The target is a bacterial DUF5679 domain-containing protein.

Target sequence: MTQQKPRPVPGVFKNVMVPIQLWLLGQGRCVGCGRDLGSGKSTPIKGVGQKIVCECGRVFIKEAKTNQYRRALLSEV

Starting nanobody, numbered sequentially along the chain: QVQLVESGGGLVQAGGSLRLSCAASGRTSSILIVGWFRQAQGKEREFVATILWGGTSTYYTNSVKGRFTISRDDATNTVYLQMNSLKPEDTAIYYCAAHVSADGVYFYSAEEWNYWGQGTQVTVSS

Here is the predicted structure of the unmutated complex.
Amino acid sequence: MTQQKPRPVPGVFKNVMVPIQLWLLGQGRCVGCGRDLGSGKSTPIKGVGQKIVCECGRVFIKEAKTNQYRRALLSEV
Amino acid sequence: QVQLVESGGGLVQAGGSLRLSCAASGRTSSILIVGWFRQAQGKEREFVATILWGGTSTYYTNSVKGRFTISRDDATNTVYLQMNSLKPEDTAIYYCAAHVSADGVYFYSAEEWNYWGQGTQVTVSS
């Protein structure tokens, strides 16, 4: 099982992860597990939108102004 | 916990086609997406295409749209990259990679592609 260890990934791969995560969010999907964010636990945040907690534990915001999903900031978790 | 094995690389003339395979084994139920990256000599490794592990949704880099198709065979846990209308600029080592979800609410560090194959060479001659 010598190939199962993660390899160090240069910072260039972080740059490609952002577009992929944006694609997943545009599909209404959790960027961590792929579940439908519409099925997550939703609670309102005054002046912002909805806090969405995926079954996997990841936290997102559905913006009231745009109806678009984004990852929650640590302060919003 | 996940192993990835690429195959199908080789030498092909411009305008030709190749199909790459990426067989996944191990704890494949934790995979979120599988994708292809490529690295040409002297260049940074770049994203090519990705597919949801349990679905049909796909995403491509612009330079391969309309020419490359990523697909998945559920029965064999294998992801394919069908490469048509190949150009010399497509010459690279092609890597299969898997992004596996991690639990935890408090860690929003970039989730890296956790598992990588060893790569398969694709050479497109003019």

Every structure and binding outcome described here is a computational prediction, not a measurement.

## Mutant 1

The starting nanobody cannot be placed reliably on the target, so its contacts are unknown. What happens with L32Y in CDR1 and Y115R in CDR3?

Result: Predicted binding is essentially unchanged. The placement stays uncertain, and the starting design remains the incumbent, the best so far.

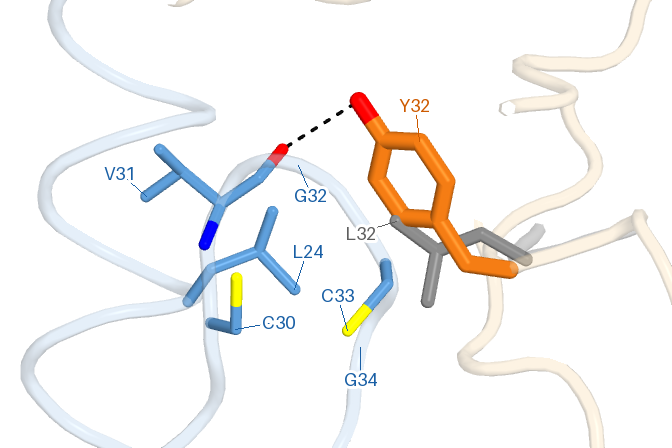
L32Y near target L24 and C30 to G34, with the old side chain gray, the new one orange and target residues blue. These views use one predicted model apiece and draw its polar contacts as dashes; the description keeps to bonds found in a majority of the models.

## Mutant 2

L52E adds a negative charge to CDR2, and E111L removes one from CDR3. Neither original residue has known contacts. How does the pair fare?

Result: The calculation disfavors it. With no dependable binding mode, there are no contacts to explain why.

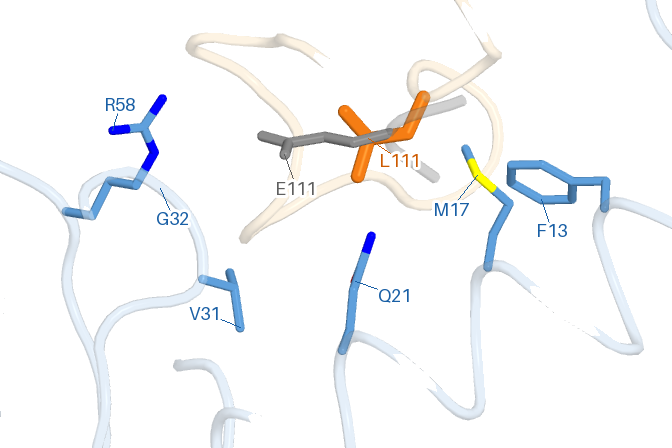
E111L with target M17, Q21, V31 and R58.

## Mutant 3

Y59V replaces a CDR2 aromatic ring, its contacts still unknown, with a short, branched side chain. Which way does the prediction move?

Result: Computed binding goes down, and Y59 stays. The ring may offer useful surface, but the position on the target remains unresolved.

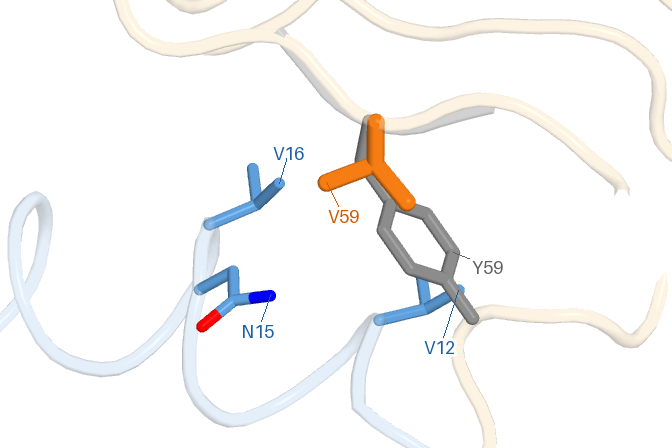
Y59V near target V12, N15 and V16, with the old binder laid onto the new pose.

## Mutant 4

L32M in CDR1 and Y108I in CDR3 change two residues without established partners. What follows?

Result: The mutant is about level with the incumbent by the score. It finds no clear placement either and is not kept.

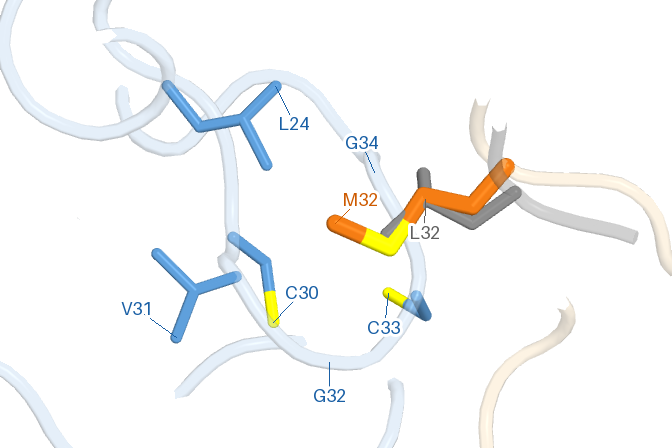
L32M beside target L24 and C30 to G34.

## Mutant 5

I33L moves a side-chain branch in CDR1, and H99Y enlarges a ring in CDR3. Neither old residue has a known contact. What is the effect?

Result: Predicted binding is stronger, and both mutations enter the incumbent. A credible complex emerges, with binder L33 against target W23 and L24. Binder Y99 rests on target M17 and hydrogen bonds to the backbone of target V31. Covering these nonpolar helix residues probably anchors the nanobody, though the credit cannot be divided between the mutations.

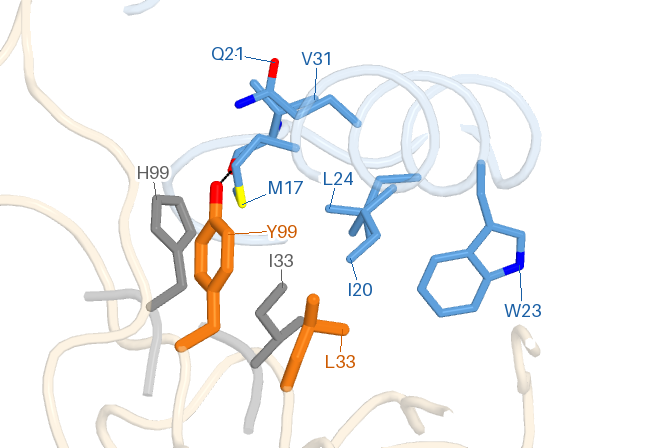
I33L and H99Y with target M17, W23, L24 and V31.

## Mutant 6

Binder L33 contacts target W23 and L24, while Y99 engages target M17 and V31. What do L33D and the reversion Y99H do?

Result: They are expected to reduce affinity sharply, and the complex loses definition. Aspartate is costly to bury against nonpolar side chains, and histidine may fall short of tyrosine's contacts. Either or both could be responsible.

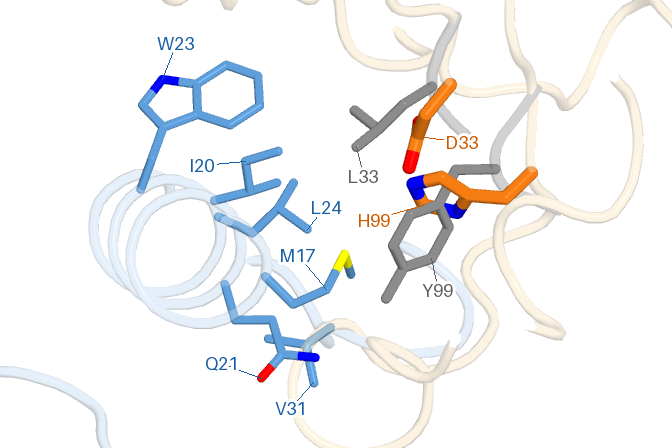
L33D and Y99H laid onto the earlier pose, with target M17, W23, L24 and V31.

## Mutant 7

Binder Y59 in CDR2 covers target P19, I20 and W23, while Y106 in CDR3 grazes target G57 and R58. How do Y59S and Y106H compare?

Result: Predicted binding is much weaker, with no trustworthy placement. Y59S is the likelier cause, since serine cannot cover that hydrophobic patch and valine here was also disfavored.

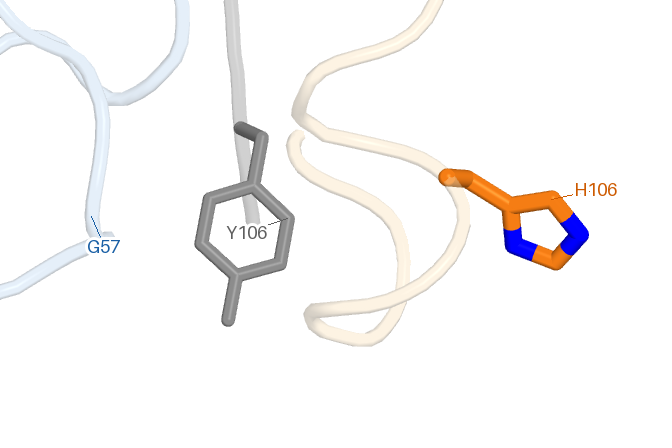
Y106H laid onto the earlier pose, near target G57.

## Mutant 8

Binder L52 leans on target W23, and F107 in CDR3 only brushes target V59 and R71. What comes of L52A with F107I?

Result: Computed binding goes down steeply, and the arrangement becomes uncertain. Alanine may leave a gap beside the target's helix, although F107I could also contribute.

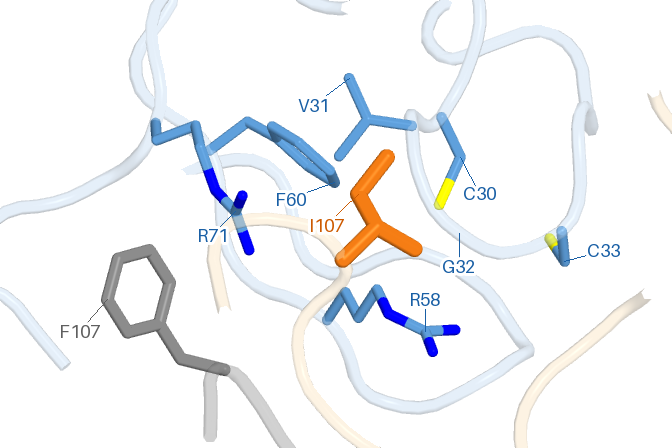
F107I laid onto the earlier pose, near target V31, R58, F60 and R71.

## Mutant 9

Binder S109 in CDR3 makes marginal contact with target R58. What does S109E do?

Result: The calculation shows no real preference, so the incumbent stands. E109 forms no lasting contact, suggesting that a nearby opposite charge is not enough to secure a salt bridge.

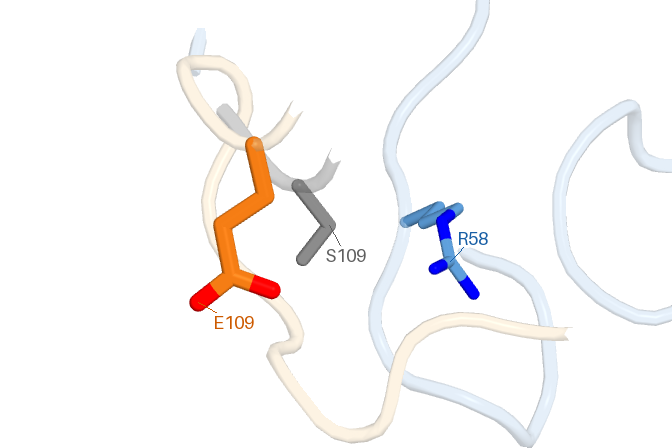
S109E near target R58.

## Mutant 10

Binder T58 in CDR2 skims target W23, and E112 in CDR3 skims target P8. How does T58G with E112T fare?

Result: The pair is favored by the calculation and carried forward. G58 still only skims target W23, and T112 has no consistent partner. Elsewhere, binder T50 moves from target W23 to I20, binder L52 meets target R29, and binder S101 meets target C33. Binder L33 loses target W23, and E111 loses target G32. The benefit seems indirect, perhaps from the loops settling differently.

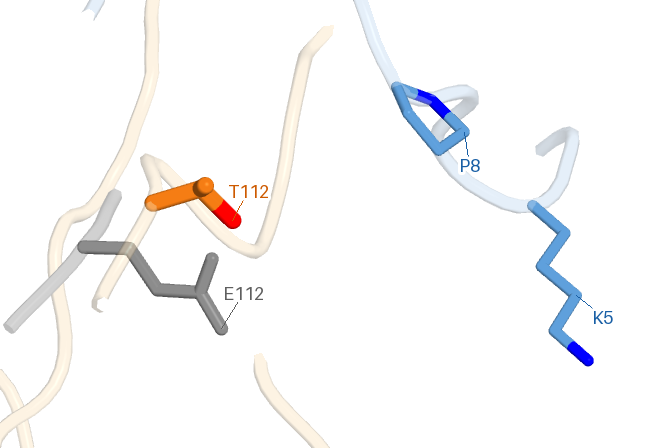
E112T near target K5 and P8.

## Mutant 11

Binder L52 now lies against target R29, and Y106 is at the fringe of target R58. What happens with L52F and Y106G?

Result: Predicted binding hardly changes, and neither is kept. F52 spreads across target W23, L24, R29 and G34, while G106 stays marginal. Binder E111 gains a salt bridge to target R71 as Y108 loses that residue. Gains and losses may cancel, and the ring at binder position 106 appears dispensable.

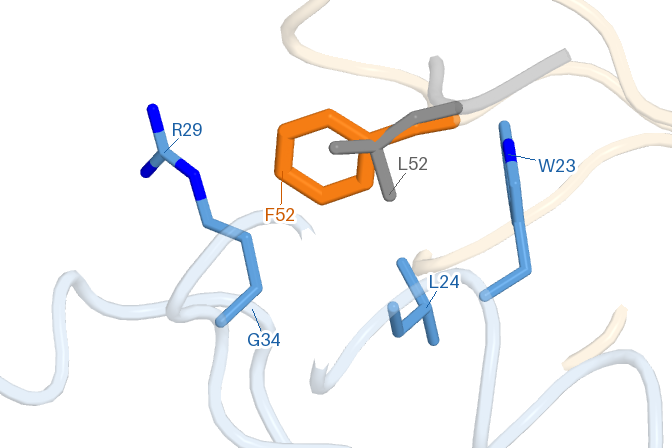
L52F with target W23, L24, R29 and G34.

## Mutant 12

Binder W113 in CDR3 sits against target M17. What is the effect of the smaller aromatic in W113F?

Result: It is expected to enhance affinity greatly and joins the incumbent. F113 reaches both M17 and I20 of the target, and the nanobody shifts. Binder L32 gains target L24 and G34, T50 returns from target I20 to W23, and Y108 leaves target R71. A compact, wholly nonpolar ring probably fits this helix face better than the bulky indole.

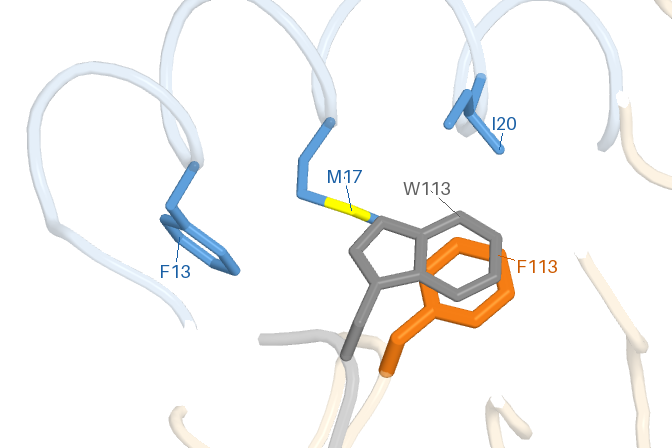
W113F with target F13, M17 and I20.

## Mutant 13

Binder L32 touches target L24 and G34, and L52 touches target W23 and Q27. What follows from shortening both, with L32T and L52V?

Result: The mutant is inferior by the score. In a shifted complex, T32 contacts target G32 and C33 and hydrogen bonds to the G32 backbone, while V52 meets target W23 and R29. Binder Y99 loses its hydrogen bond to target Q21, A102 its backbone bond to target G32, and S101 its contact with target C33. The new bond apparently cannot offset these losses and the departure from target L24.

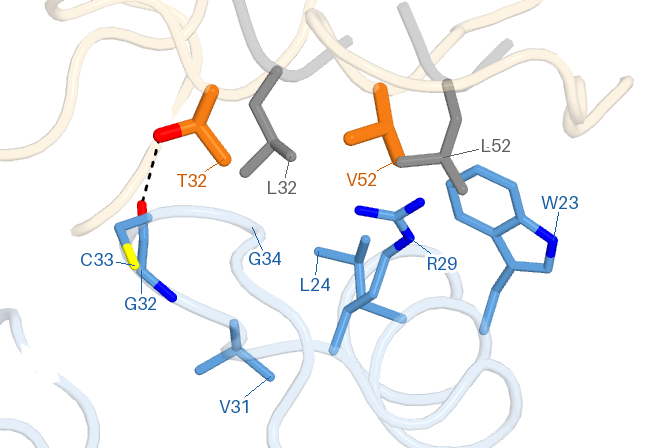
L32T and L52V with target W23, L24, R29 and G32 to G34.

## Mutant 14

Binder T112 now rests on target M17. How does the longer side chain of T112M fare?

Result: The calculation strongly disfavors it. M112 contacts target F13 instead, and the nanobody moves, parting binder L32 from target L24, T50 from target W23, and Y99 from its hydrogen bond with target Q21. Methionine may be too long here, which would fit the earlier gain when threonine replaced glutamate, though that mutation was not tested alone.

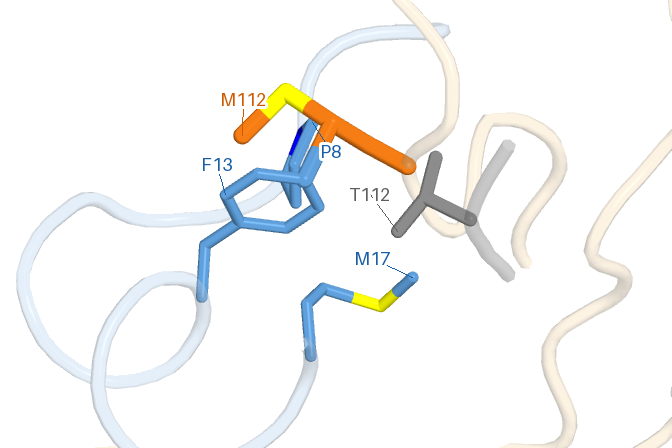
T112M with target P8, F13 and M17.

## Mutant 15

Binder F113 nestles against target M17 and I20. What does adding a hydroxyl through F113Y do?

Result: Predicted binding is far weaker. Y113 holds no stable contact, and the nanobody shifts, losing the same links to target L24, W23 and Q21 as with T112M. Its framework residues F37 and R45 meet target F13 and V12, respectively. The site probably rejects extra bulk or polarity, consistent with phenylalanine also outperforming tryptophan.

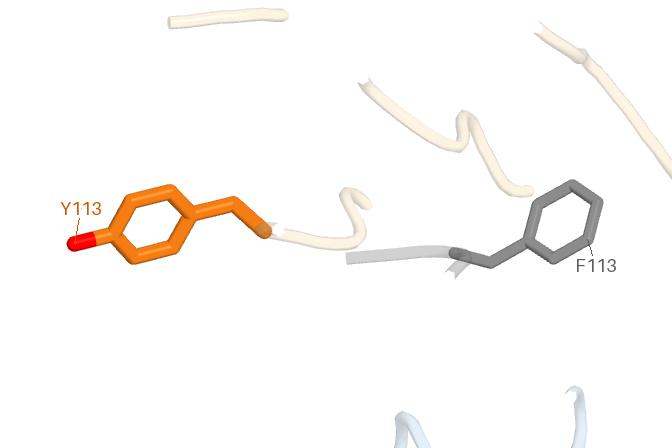
F113Y with the old binder laid onto the new pose and no target residue close enough to draw.

## Mutant 16

Binder L32 contacts target L24 and G34, while F107 only grazes target R58. How do L32I and F107D compare?

Result: Computed binding goes up, and both are adopted. I32 keeps those partners and adds target C33, whereas D107 has no persistent contact. Binder S101 trades side-by-side contact with target C33 for a hydrogen bond to its backbone. Binder Y108 regains target R71, and D103 loses a salt bridge to target R35. Isoleucine may fit this loop more snugly, though an indirect contribution from D107 is possible.

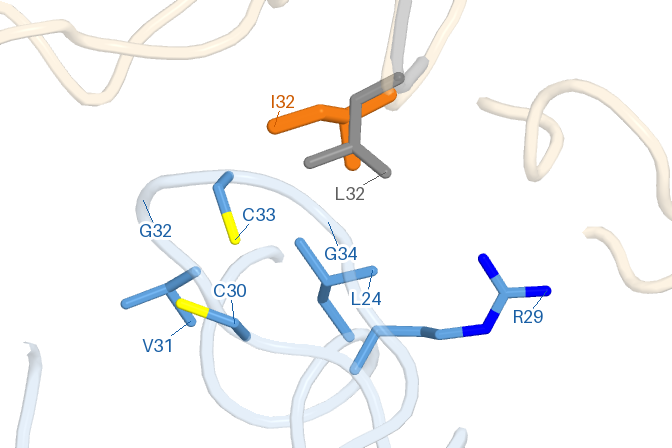
L32I with target L24 and R29 to G34.

## Mutant 17

Binder L52 lies against target R29, and N114 in CDR3 lightly touches target P6, R7 and P8. What comes of L52F with N114D?

Result: The pair is expected to reduce affinity and is dropped. F52 contacts target L24 and R29, while D114 brushes only target P6. Binder E111 gains target V31, but S101 loses its hydrogen bond to target C33. That loss may matter, though neither mutation can be singled out, and L52F was earlier part of a neutral pair.

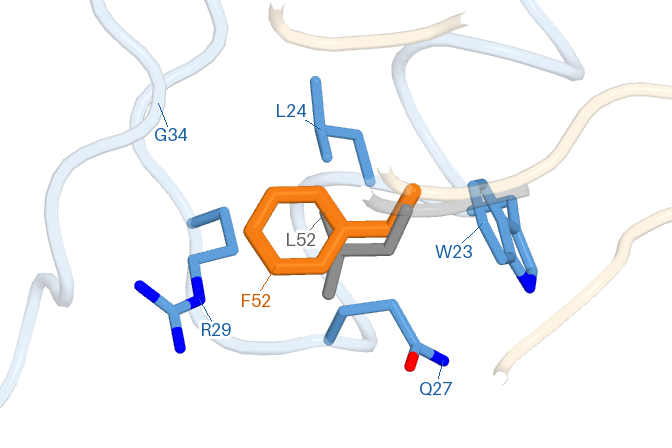
L52F with target W23, L24, Q27, R29 and G34.

## What the target wants

Mutant 16 is the best design overall, with a confidently modelled interface and much stronger predicted binding than the start. It carries L32I, I33L, T58G, H99Y, F107D, E112T and W113F.

Final sequence: QVQLVESGGGLVQAGGSLRLSCAASGRTSSIILVGWFRQAQGKEREFVATILWGGTSGYYTNSVKGRFTISRDDATNTVYLQMNSLKPEDTAIYYCAAYVSADGVYDYSAETFNYWGQGTQVTVSS

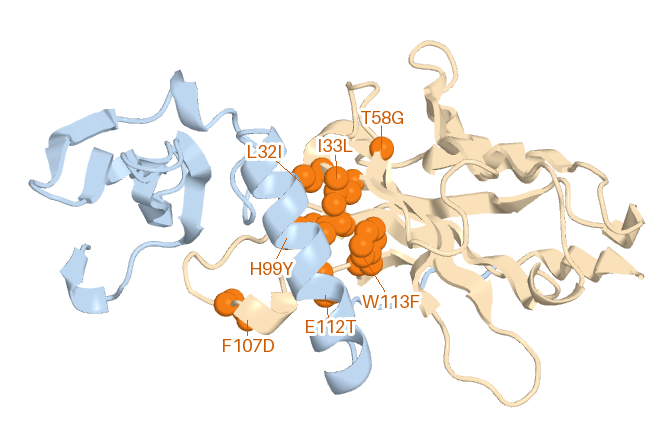
The final complex, with the target pale blue, the binder pale orange and side chains that differ from the start as orange spheres.

The predictions favor hydrophobic coverage of the target's helical surface from F13 to L24. The clearest preference is for phenylalanine at binder position 113, against target M17 and I20, beside a small threonine at 112. Binder I32 and L33 supply aliphatic contact with target L24, Y59 lays a ring across target P19, I20 and W23, and L52 meets target R29.

Polar contacts complete the modelled interface. Binder Y99 combines contact with target M17 and hydrogen bonds to target Q21 and V31. Binder S101 and A102 bond to the backbone of target C33 and G32, and E111 forms salt bridges with target R58 and R71.

The predictions argue against tyrosine or tryptophan at binder position 113, methionine at 112 and a small residue at 59. Less certainly, since these mutations came in pairs, they discourage charge at 33, histidine at 99, threonine at 32 and a shorter side chain at 52.